# Reshaping a minibinder against an EthD domain-containing protein

The target, a bacterial EthD domain-containing protein: MARALFLVLSNPADGRDDEYNKWYDEVHIRDVCEVPGVVSAQRYQVRPDVPPADVLPADGEAGDGRLPQRHLAVYELDDDPAKVFGEFITRVGDGRLPLSDTLDMSSVVMSVWEPGARWPA

The starting binder, 70 residues long: NKEELEEMRKRFLMQLIAMFIREIIKDPDEAEELLYKLKQAKNPKELIKFFKEVAKEYYGFYADELEESD

This is the structural model for those sequences.
Amino acid sequence: MARALFLVLSNPADGRDDEYNKWYDEVHIRDVCEVPGVVSAQRYQVRPDVPPADVLPADGEAGDGRLPQRHLAVYELDDDPAKVFGEFITRVGDGRLPLSDTLDMSSVVMSVWEPGARWPA
Amino acid sequence: NKEELEEMRKRFLMQLIAMFIREIIKDPDEAEELLYKLKQAKNPKELIKFFKEVAKEYYGFYADELEESD
Repeated sequence: MARALFLVLSNPADGRDDEYNKWYDEVHIRDVCEVPGVVSAQRYQVRPDVPPADVLPADGEAGDGRLPQRHLAVYELDDDPAKVFGEFITRVGDGRLPLSDTLDMSSVVMSVWEPGARWPA
Repeated sequence: NKEELEEMRKRFLMQLIAMFIREIIKDPDEAEELLYKLKQAKNPKELIKFFKEVAKEYYGFYADELEESD
């Protein structure tokens, strides 16, 4: 895989799941893909039943691998991630990339991932 | 309400800019100074102005987009 990824974990505001998903699916991922250097978006929803909680490592129980967020958006980037992320910040701040109040902003965790080894090559 | 939404928007923007600073500023003392200045911003306009100055100074972003004539 030759592209970096921009990963966004988030949750809807309490009781607004349907509105959040509709806005995210129909508006938000398209707005993010308008940022120069973002070439695709794929949303995912957690499967809390896989792996089952009782098979996770018992050592310390901290870091059981579960995240409080139930939703993940994965964006492929074809430009410098710092440049792309900076443009994302600018558009959020100047209103070109409006955020819905159905998003629980306190839940948002973001990260950038560089490609490593791939199998099959 | 509108004031709560604006405050949430401000806090989110501060989080994004803080992530950007940590990514591009190698010197930990310099990063801490910039993060302190970030917390002094009062509204989203100040945050974006601060962000654009940092991006221009340290990475060369948005130089052509920072027009003062408007």

The site on the target is largely hydrophobic. A helix presents Phe85, Phe88, Ile89 and Val92, with Gly86 and Gly93 leaving flat patches among them. Loop residues Leu99, Met105 and Val108 and strand residues Phe6, Met110 and Val112 extend the surface, while Asp80, Lys83 and Glu87 form a charged edge.

The binder lays its first helix across this site through Met8, Phe12, Leu13, Leu16, Met19 and Phe20. Its third helix adds Ile48, Phe51 and Tyr59.

All structures and binding changes here are computed, not measured. Each variant is compared with the template, the best design so far.

## Lys15, Gln19 and Phe62

Q: What happens with lysine in place of the binder's Gln15, glutamine in place of Met19 and phenylalanine in place of Tyr62?

A: Predicted affinity rises, and this variant becomes the template. Lys15 keeps the hydrogen bond to the backbone of target Val108. Gln19 still rests on target Phe85 but trades packing on Met110 for a bond to its backbone. Phe62 stays against target Gly86 while losing tyrosine's bonds to the Gly86 and Glu87 backbone. No single substitution can take the credit.

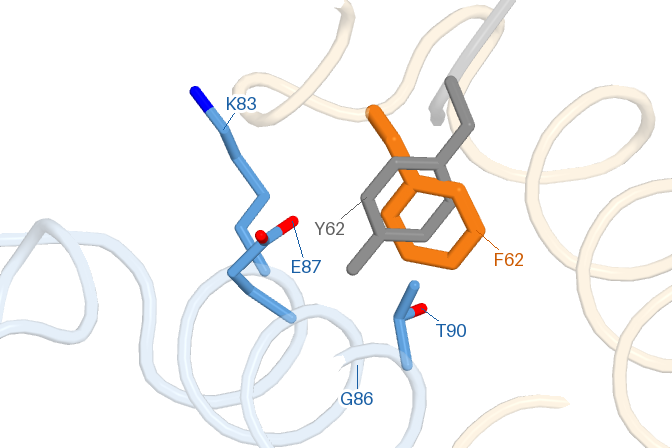
Phenylalanine in place of Tyr62 near target Gly86 and Glu87, with the old side chain gray, the new one orange and target residues blue. These views use one predicted model apiece and draw its polar contacts as dashes; the text follows the consensus of the predictions, so the two can differ.

## Val48, Arg52 and Glu62

Q: What about valine in place of Ile48, arginine in place of Lys52 and glutamate in place of Phe62?

A: Predicted affinity is about the same, so the template stays. The shorter Val48 keeps target Gly93 but loses Ile89, and neither Arg52 nor Glu62 holds a lasting contact. The lost packing may be dispensable, or offset by Gln19 settling onto target Met110.

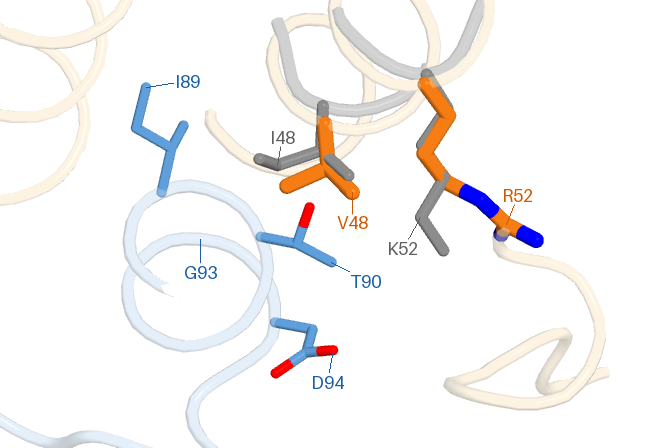
Valine in place of Ile48 and arginine in place of Lys52, near target Ile89, Thr90 and Gly93.

## Leu9, Asn13 and Ala16

Q: How does the binder fare with leucine in place of Arg9, asparagine in place of Leu13 and alanine in place of Leu16?

A: It is a far poorer predicted binder, with no reliable placement on the target. In the template, Leu16 lies against target Phe85, Phe88, Ile89 and Met110, and Leu13 covers Gly93. Alanine probably leaves a hollow in this greasy patch, though the other substitutions may share the blame.

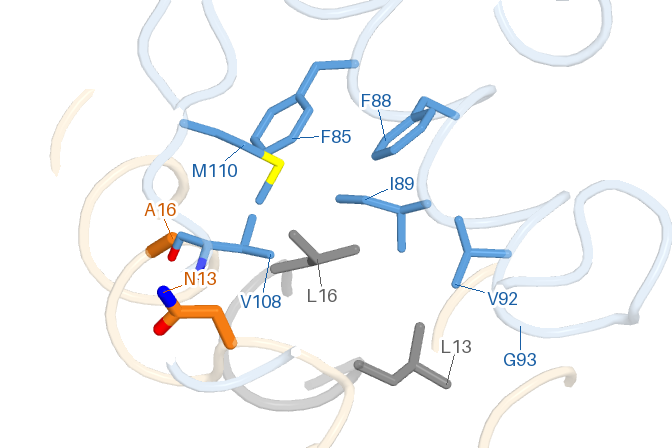
Alanine in place of Leu16 and asparagine in place of Leu13, overlaid on the template's pose near target Phe88, Ile89 and Gly93.

## Met12

Q: What does methionine in place of Phe12 do?

A: It is predicted to weaken binding. Met12 still reaches target Leu99, Met105 and Val108, but loses Val92 and Met110. A broad aromatic ring seems to fill this pocket better than a slender, flexible chain.

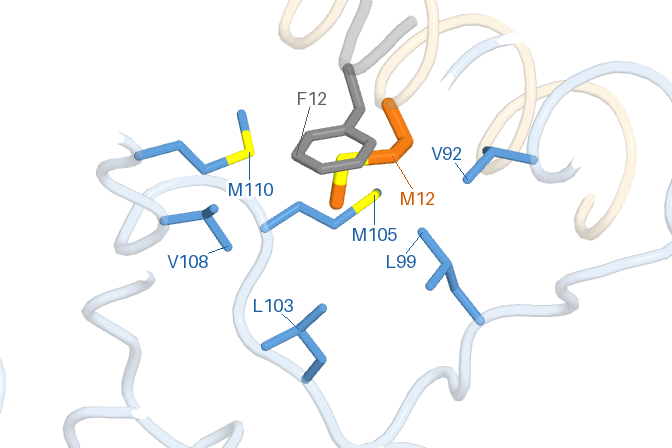
Methionine in place of Phe12, among target Val92, Leu99, Met105 and Met110.

## Tyr12, Ala13 and Trp16

Q: What follows from tyrosine in place of Phe12, alanine in place of Leu13 and tryptophan in place of Leu16?

A: Predicted affinity falls sharply, and the bound arrangement is uncertain. The template's Phe12 and Leu16 occupy adjoining hydrophobic patches that share target Met110. A buried hydroxyl, an oversized indole or lost cover over target Gly93 could each contribute.

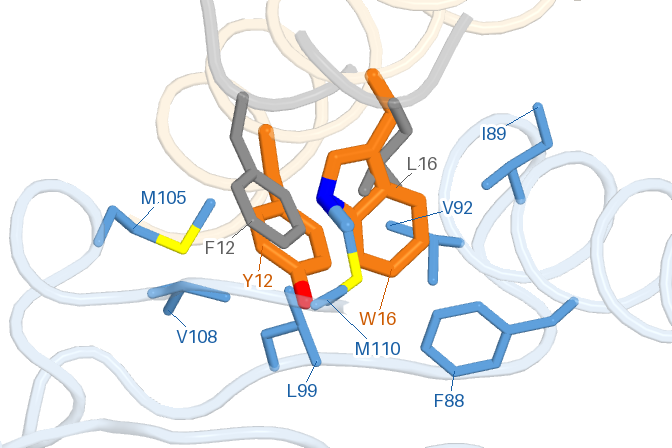
Tryptophan in place of Leu16 and tyrosine in place of Phe12, near target Phe88, Val92 and Met110.

## Gln8, Leu52 and Val64

Q: And glutamine in place of Met8, leucine in place of Lys52 and valine in place of Asp64?

A: These are expected to reduce affinity. Gln8 only grazes target Met105, where methionine makes a nonpolar contact. Position 52 still just brushes target Thr90, and 64 stays off the interface. Binder Phe20 also loses target Gly86 and Ile89, suggesting looser packing along the first helix.

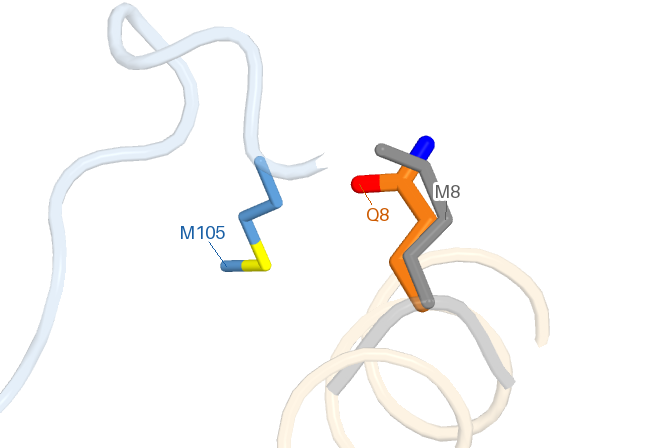
Glutamine in place of Met8, beside target Met105.

## Gln13, Gln48 and Trp59

Q: What comes of glutamine in place of both Leu13 and Ile48, with tryptophan in place of Tyr59?

A: The variant is a much poorer predicted binder, and no trustworthy complex emerges. Both glutamines put polar amides where hydrocarbon covers target Gly93, which may be costly. Tryptophan may also fit badly in tyrosine's spot against target Ala82 and Lys83.

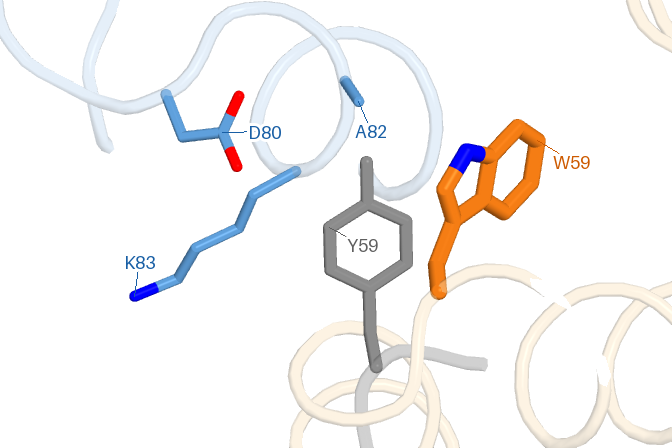
Tryptophan in place of Tyr59, near target Asp80, Ala82 and Lys83.

## Ser9, Leu19 and Trp51

Q: What is the effect of serine in place of Arg9, leucine in place of Gln19 and tryptophan in place of Phe51?

A: Predicted affinity falls. Ser9 gives up arginine's faint contacts, and binder Phe20 loses target Gly86. Yet Leu19 exchanges a backbone bond for packing on target Met110, and Trp51 keeps target Gly86 and Ile89 while adding a hydrogen bond to Thr90. The contacts do not clearly explain the decline.

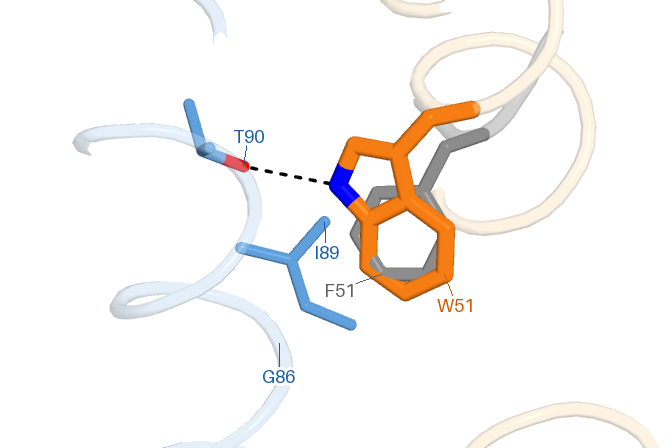
Tryptophan in place of Phe51, near target Gly86, Ile89 and Thr90.

## Met15, Tyr19 and Gly63

Q: How about methionine in place of Lys15, tyrosine in place of Gln19 and glycine in place of Ala63?

A: Together they are predicted to weaken binding. Met15 touches target Val108 without lysine's hydrogen bond, and Tyr19 bonds to the backbone of target Val112 instead of Met110. Despite gains at binder Met8 and Phe12, Phe20 slips off target Gly86 and Ile89. Gly63 makes no stable contact but could loosen its own helix.

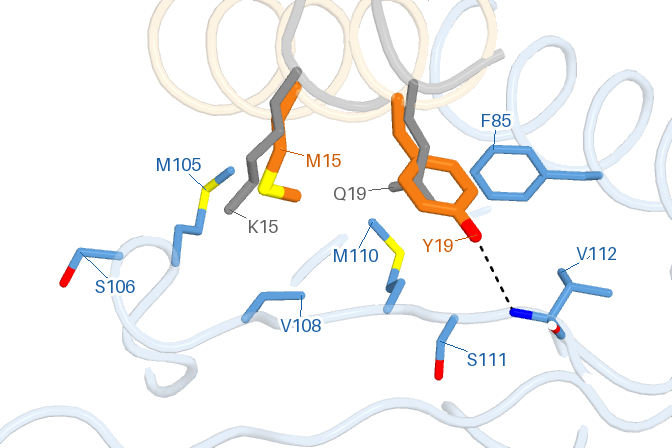
Tyrosine in place of Gln19 and methionine in place of Lys15, near target Phe85, Val108 and Val112.

## Met12, Gly23 and Asp59

Q: What if methionine in place of Phe12 comes with glycine in place of Glu23 and aspartate in place of Tyr59?

A: This is a poorer predicted binder. Met12 again misses target Met110, Gly23 loses a light touch on Phe85, and Asp59 abandons Ala82 and Lys83. Binder Glu4 also ends up near target Asp101, where the two negative charges may repel.

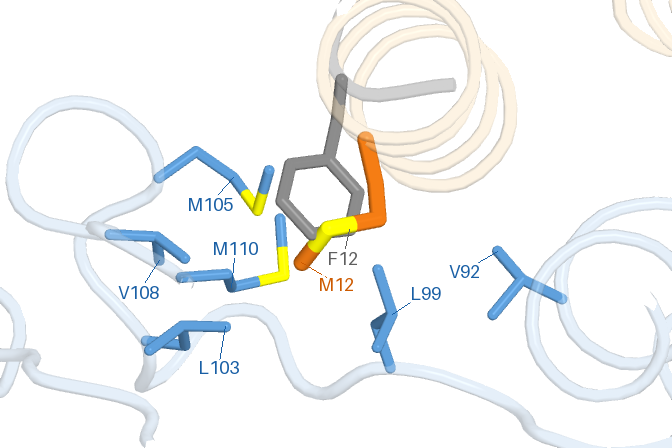
Methionine in place of Phe12, near target Leu99, Val108 and Met110.

## Thr15

Q: What does threonine in place of Lys15 do?

A: It is expected to reduce affinity, although the binder's position is too uncertain to read new contacts. Threonine is probably too short for the bond that both glutamine and lysine make to the backbone of target Val108, and its branched shape suits helices less well.

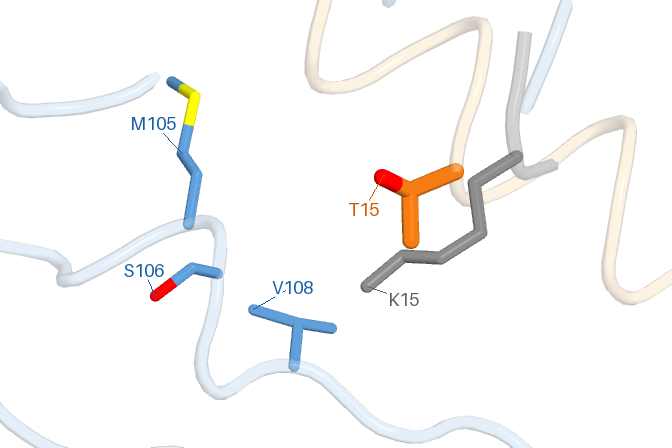
Threonine in place of Lys15, near target Met105, Ser106 and Val108.

## Leu19

Q: What does leucine in place of Gln19 do alone?

A: Predicted affinity rises greatly, and this variant becomes the template. Leu19 gives up the backbone bond to target Met110 and nestles among Phe6, Phe85, Met110 and Val112. Filling this hydrophobic patch appears to outweigh the polar bond. Binder Arg9 also regains its bond to the backbone of target Gly93. The earlier decline with Leu19 therefore points to Ser9, Trp51 or their combination with it.

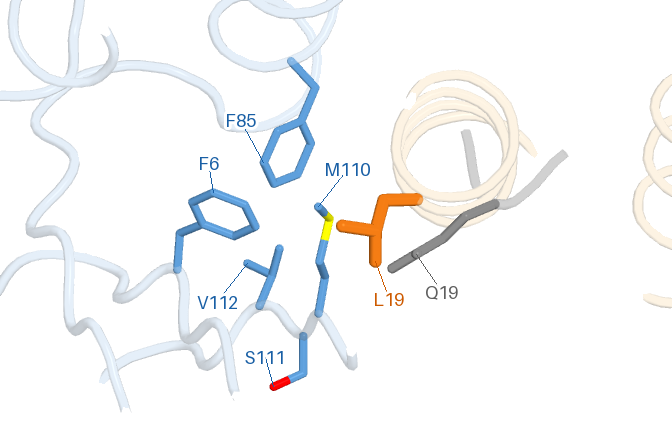
Leucine in place of Gln19, among target Phe6, Phe85, Met110 and Val112.

## Leu51, Asp59 and Gln65

Q: What happens with leucine in place of Phe51, aspartate in place of Tyr59 and glutamine in place of Glu65?

A: Predicted affinity falls steeply, leaving no dependable pose. In the template, Phe51 covers target Gly86 and Ile89, Tyr59 bonds to target Asp80, and Glu65 merely skims Lys83. Losing both rings and bringing an acid toward Asp80 are plausible causes.

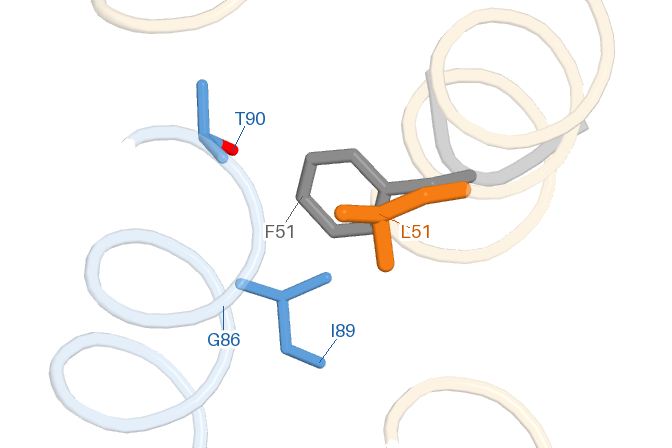
Leucine in place of Phe51, near target Gly86, Ile89 and Thr90.

## Asn5, Trp16 and Ile19

Q: And asparagine in place of Leu5, tryptophan in place of Leu16 and isoleucine in place of Leu19?

A: These are predicted to weaken binding severely, and the complex cannot be modelled with confidence. Leu5's contact with target Asp101 and Leu19's fit around Phe85 are both at risk. Both Trp16 variants fare very badly, hinting at crowding against target Phe88 and Ile89, but neither isolates that substitution.

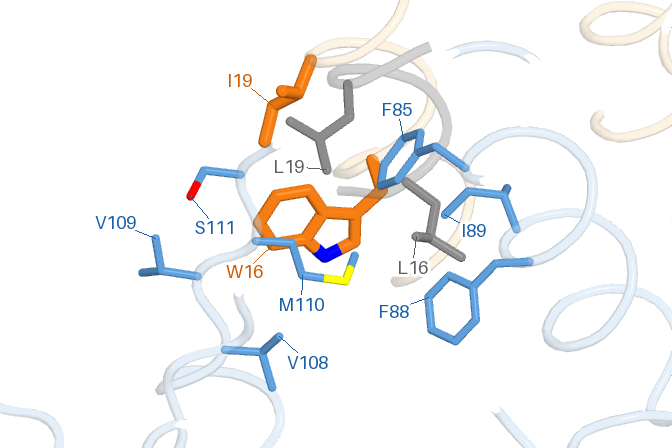
Tryptophan in place of Leu16 and isoleucine in place of Leu19, near target Phe85, Phe88 and Met110.

## Tyr20

Q: How does tyrosine in place of Phe20 compare?

A: It makes a poorer predicted binder. The ring keeps target Ala82, Phe85 and Ile89. Nearby, binder Glu23 loses target Pro81 and Phe85, while binder Ile24 gains Ala82. The hydroxyl may be costly to bury or may disturb its neighbors, but the ring's own contacts offer no explanation.

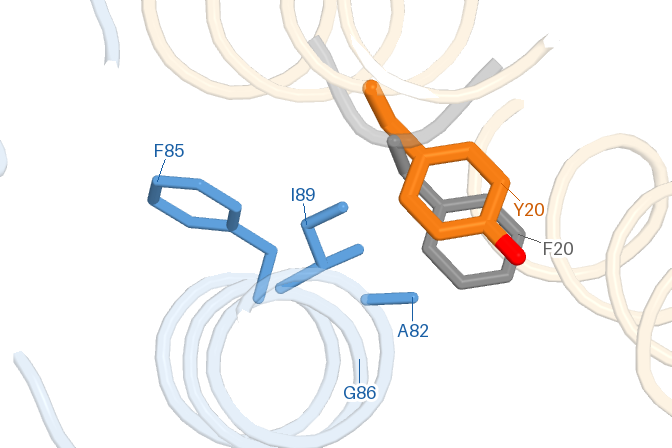
Tyrosine in place of Phe20, near target Ala82, Phe85 and Ile89.

## Lys13, Asp65 and Phe66

Q: What about lysine in place of Leu13, aspartate in place of Glu65 and phenylalanine in place of Leu66?

A: They are expected to reduce affinity greatly, with no convincing bound arrangement. The template's Leu13 sits on target Ile89 and Val92, whereas Glu65 and Leu66 hardly reach the target. A charge against that nonpolar surface is the likeliest cause, though it is not tested alone.

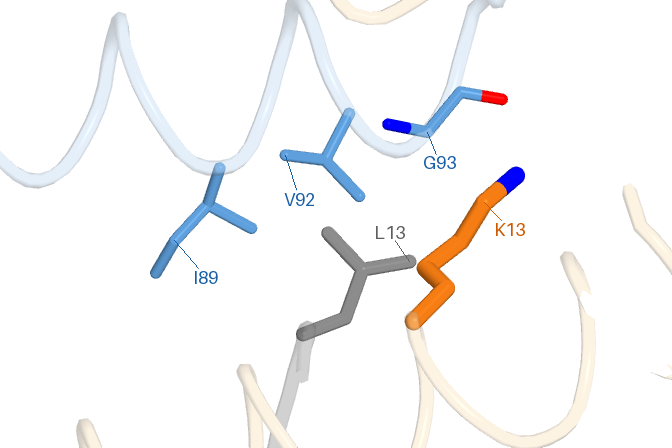
Lysine in place of Leu13, near target Ile89, Val92 and Gly93.

## Met5, Lys9 and Asn11

Q: What comes of methionine in place of Leu5, lysine in place of Arg9 and asparagine in place of Arg11?

A: The trio is predicted to strengthen binding and is carried forward. Met5 keeps target Asp101 and adds Leu99. Lys9 preserves the backbone bond to target Gly93 while laying its chain against Val92 and Gly93. Asn11 touches target Met105, as arginine does. The extra packing may explain the gain, but each substitution's share is unknown.

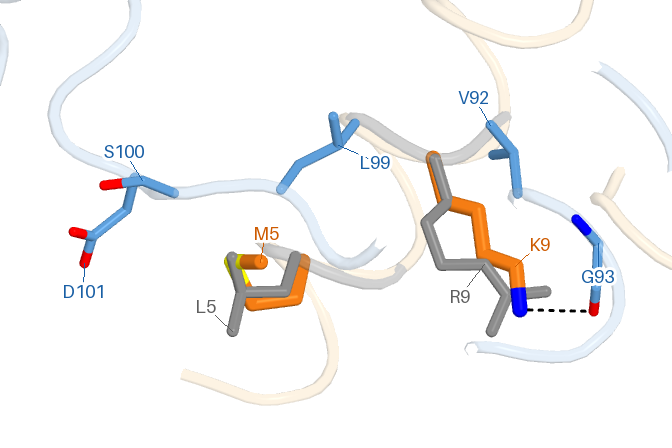
Lysine in place of Arg9 and methionine in place of Leu5, near target Val92, Gly93, Leu99 and Asp101.

## Phe19, Val20 and Ser62

Q: What follows from phenylalanine in place of Leu19, valine in place of Phe20 and serine in place of Phe62?

A: The result is a far poorer predicted binder whose placement is unresolved. Phe19 may overfill leucine's space by target Phe6, Phe85 and Met110, while Val20 probably cannot span the target helix from Ala82 to Ile89. Phe62 has only glancing contacts to lose.

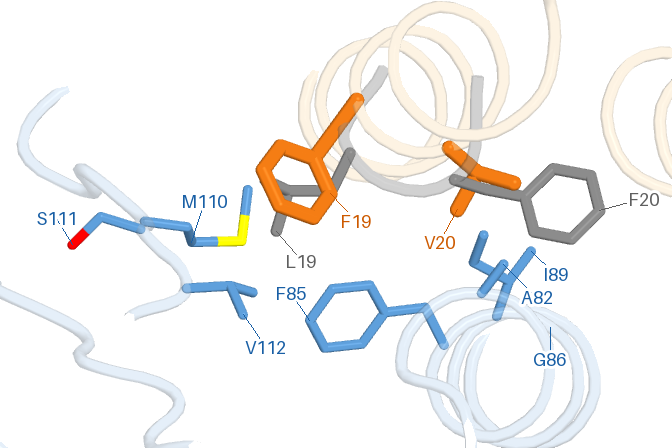
Phenylalanine in place of Leu19 and valine in place of Phe20, near target Phe85, Ile89 and Met110.

## The final design

The best design overall: NKEEMEEMKKNFLMKLIALFIREIIKDPDEAEELLYKLKQAKNPKELIKFFKEVAKEYYGFFADELEESD

It carries Met5, Lys9, Asn11, Lys15, Leu19 and Phe62, and is a far better predicted binder than the start, with a confidently modelled interface.

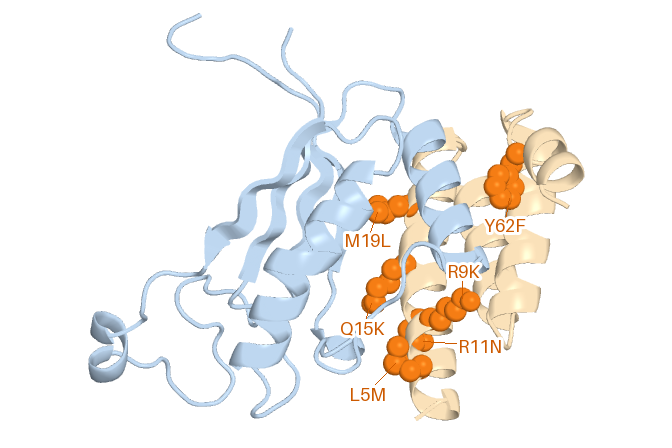
The final complex, with the target pale blue, the binder pale orange and side chains that differ from the start as orange spheres.

## What this target wants from a binder

The predictions favor a helix with a closely fitted hydrophobic face. Single substitutions give the clearest evidence: leucine over glutamine at binder position 19, phenylalanine over methionine at 12, phenylalanine over tyrosine at 20, and lysine over threonine at 15, where a long hydrogen-bond donor reaches the backbone of target Val108.

Combined substitutions suggest, less firmly, keeping binder Met8, Leu13 and Leu16 on the nonpolar surface, Phe51 over target Gly86, and Tyr59 beside target Asp80. Binder Met5 and Lys9 extend the packing, while positions 48, 52 and 62 tolerate some change.

The predictions disfavor variants that put polar or charged groups into the hydrophobic face, greatly shrink or enlarge binder Leu16, or place an acid at binder position 59. Matching the size and shape of the nonpolar patches appears to matter more than adding hydrogen bonds.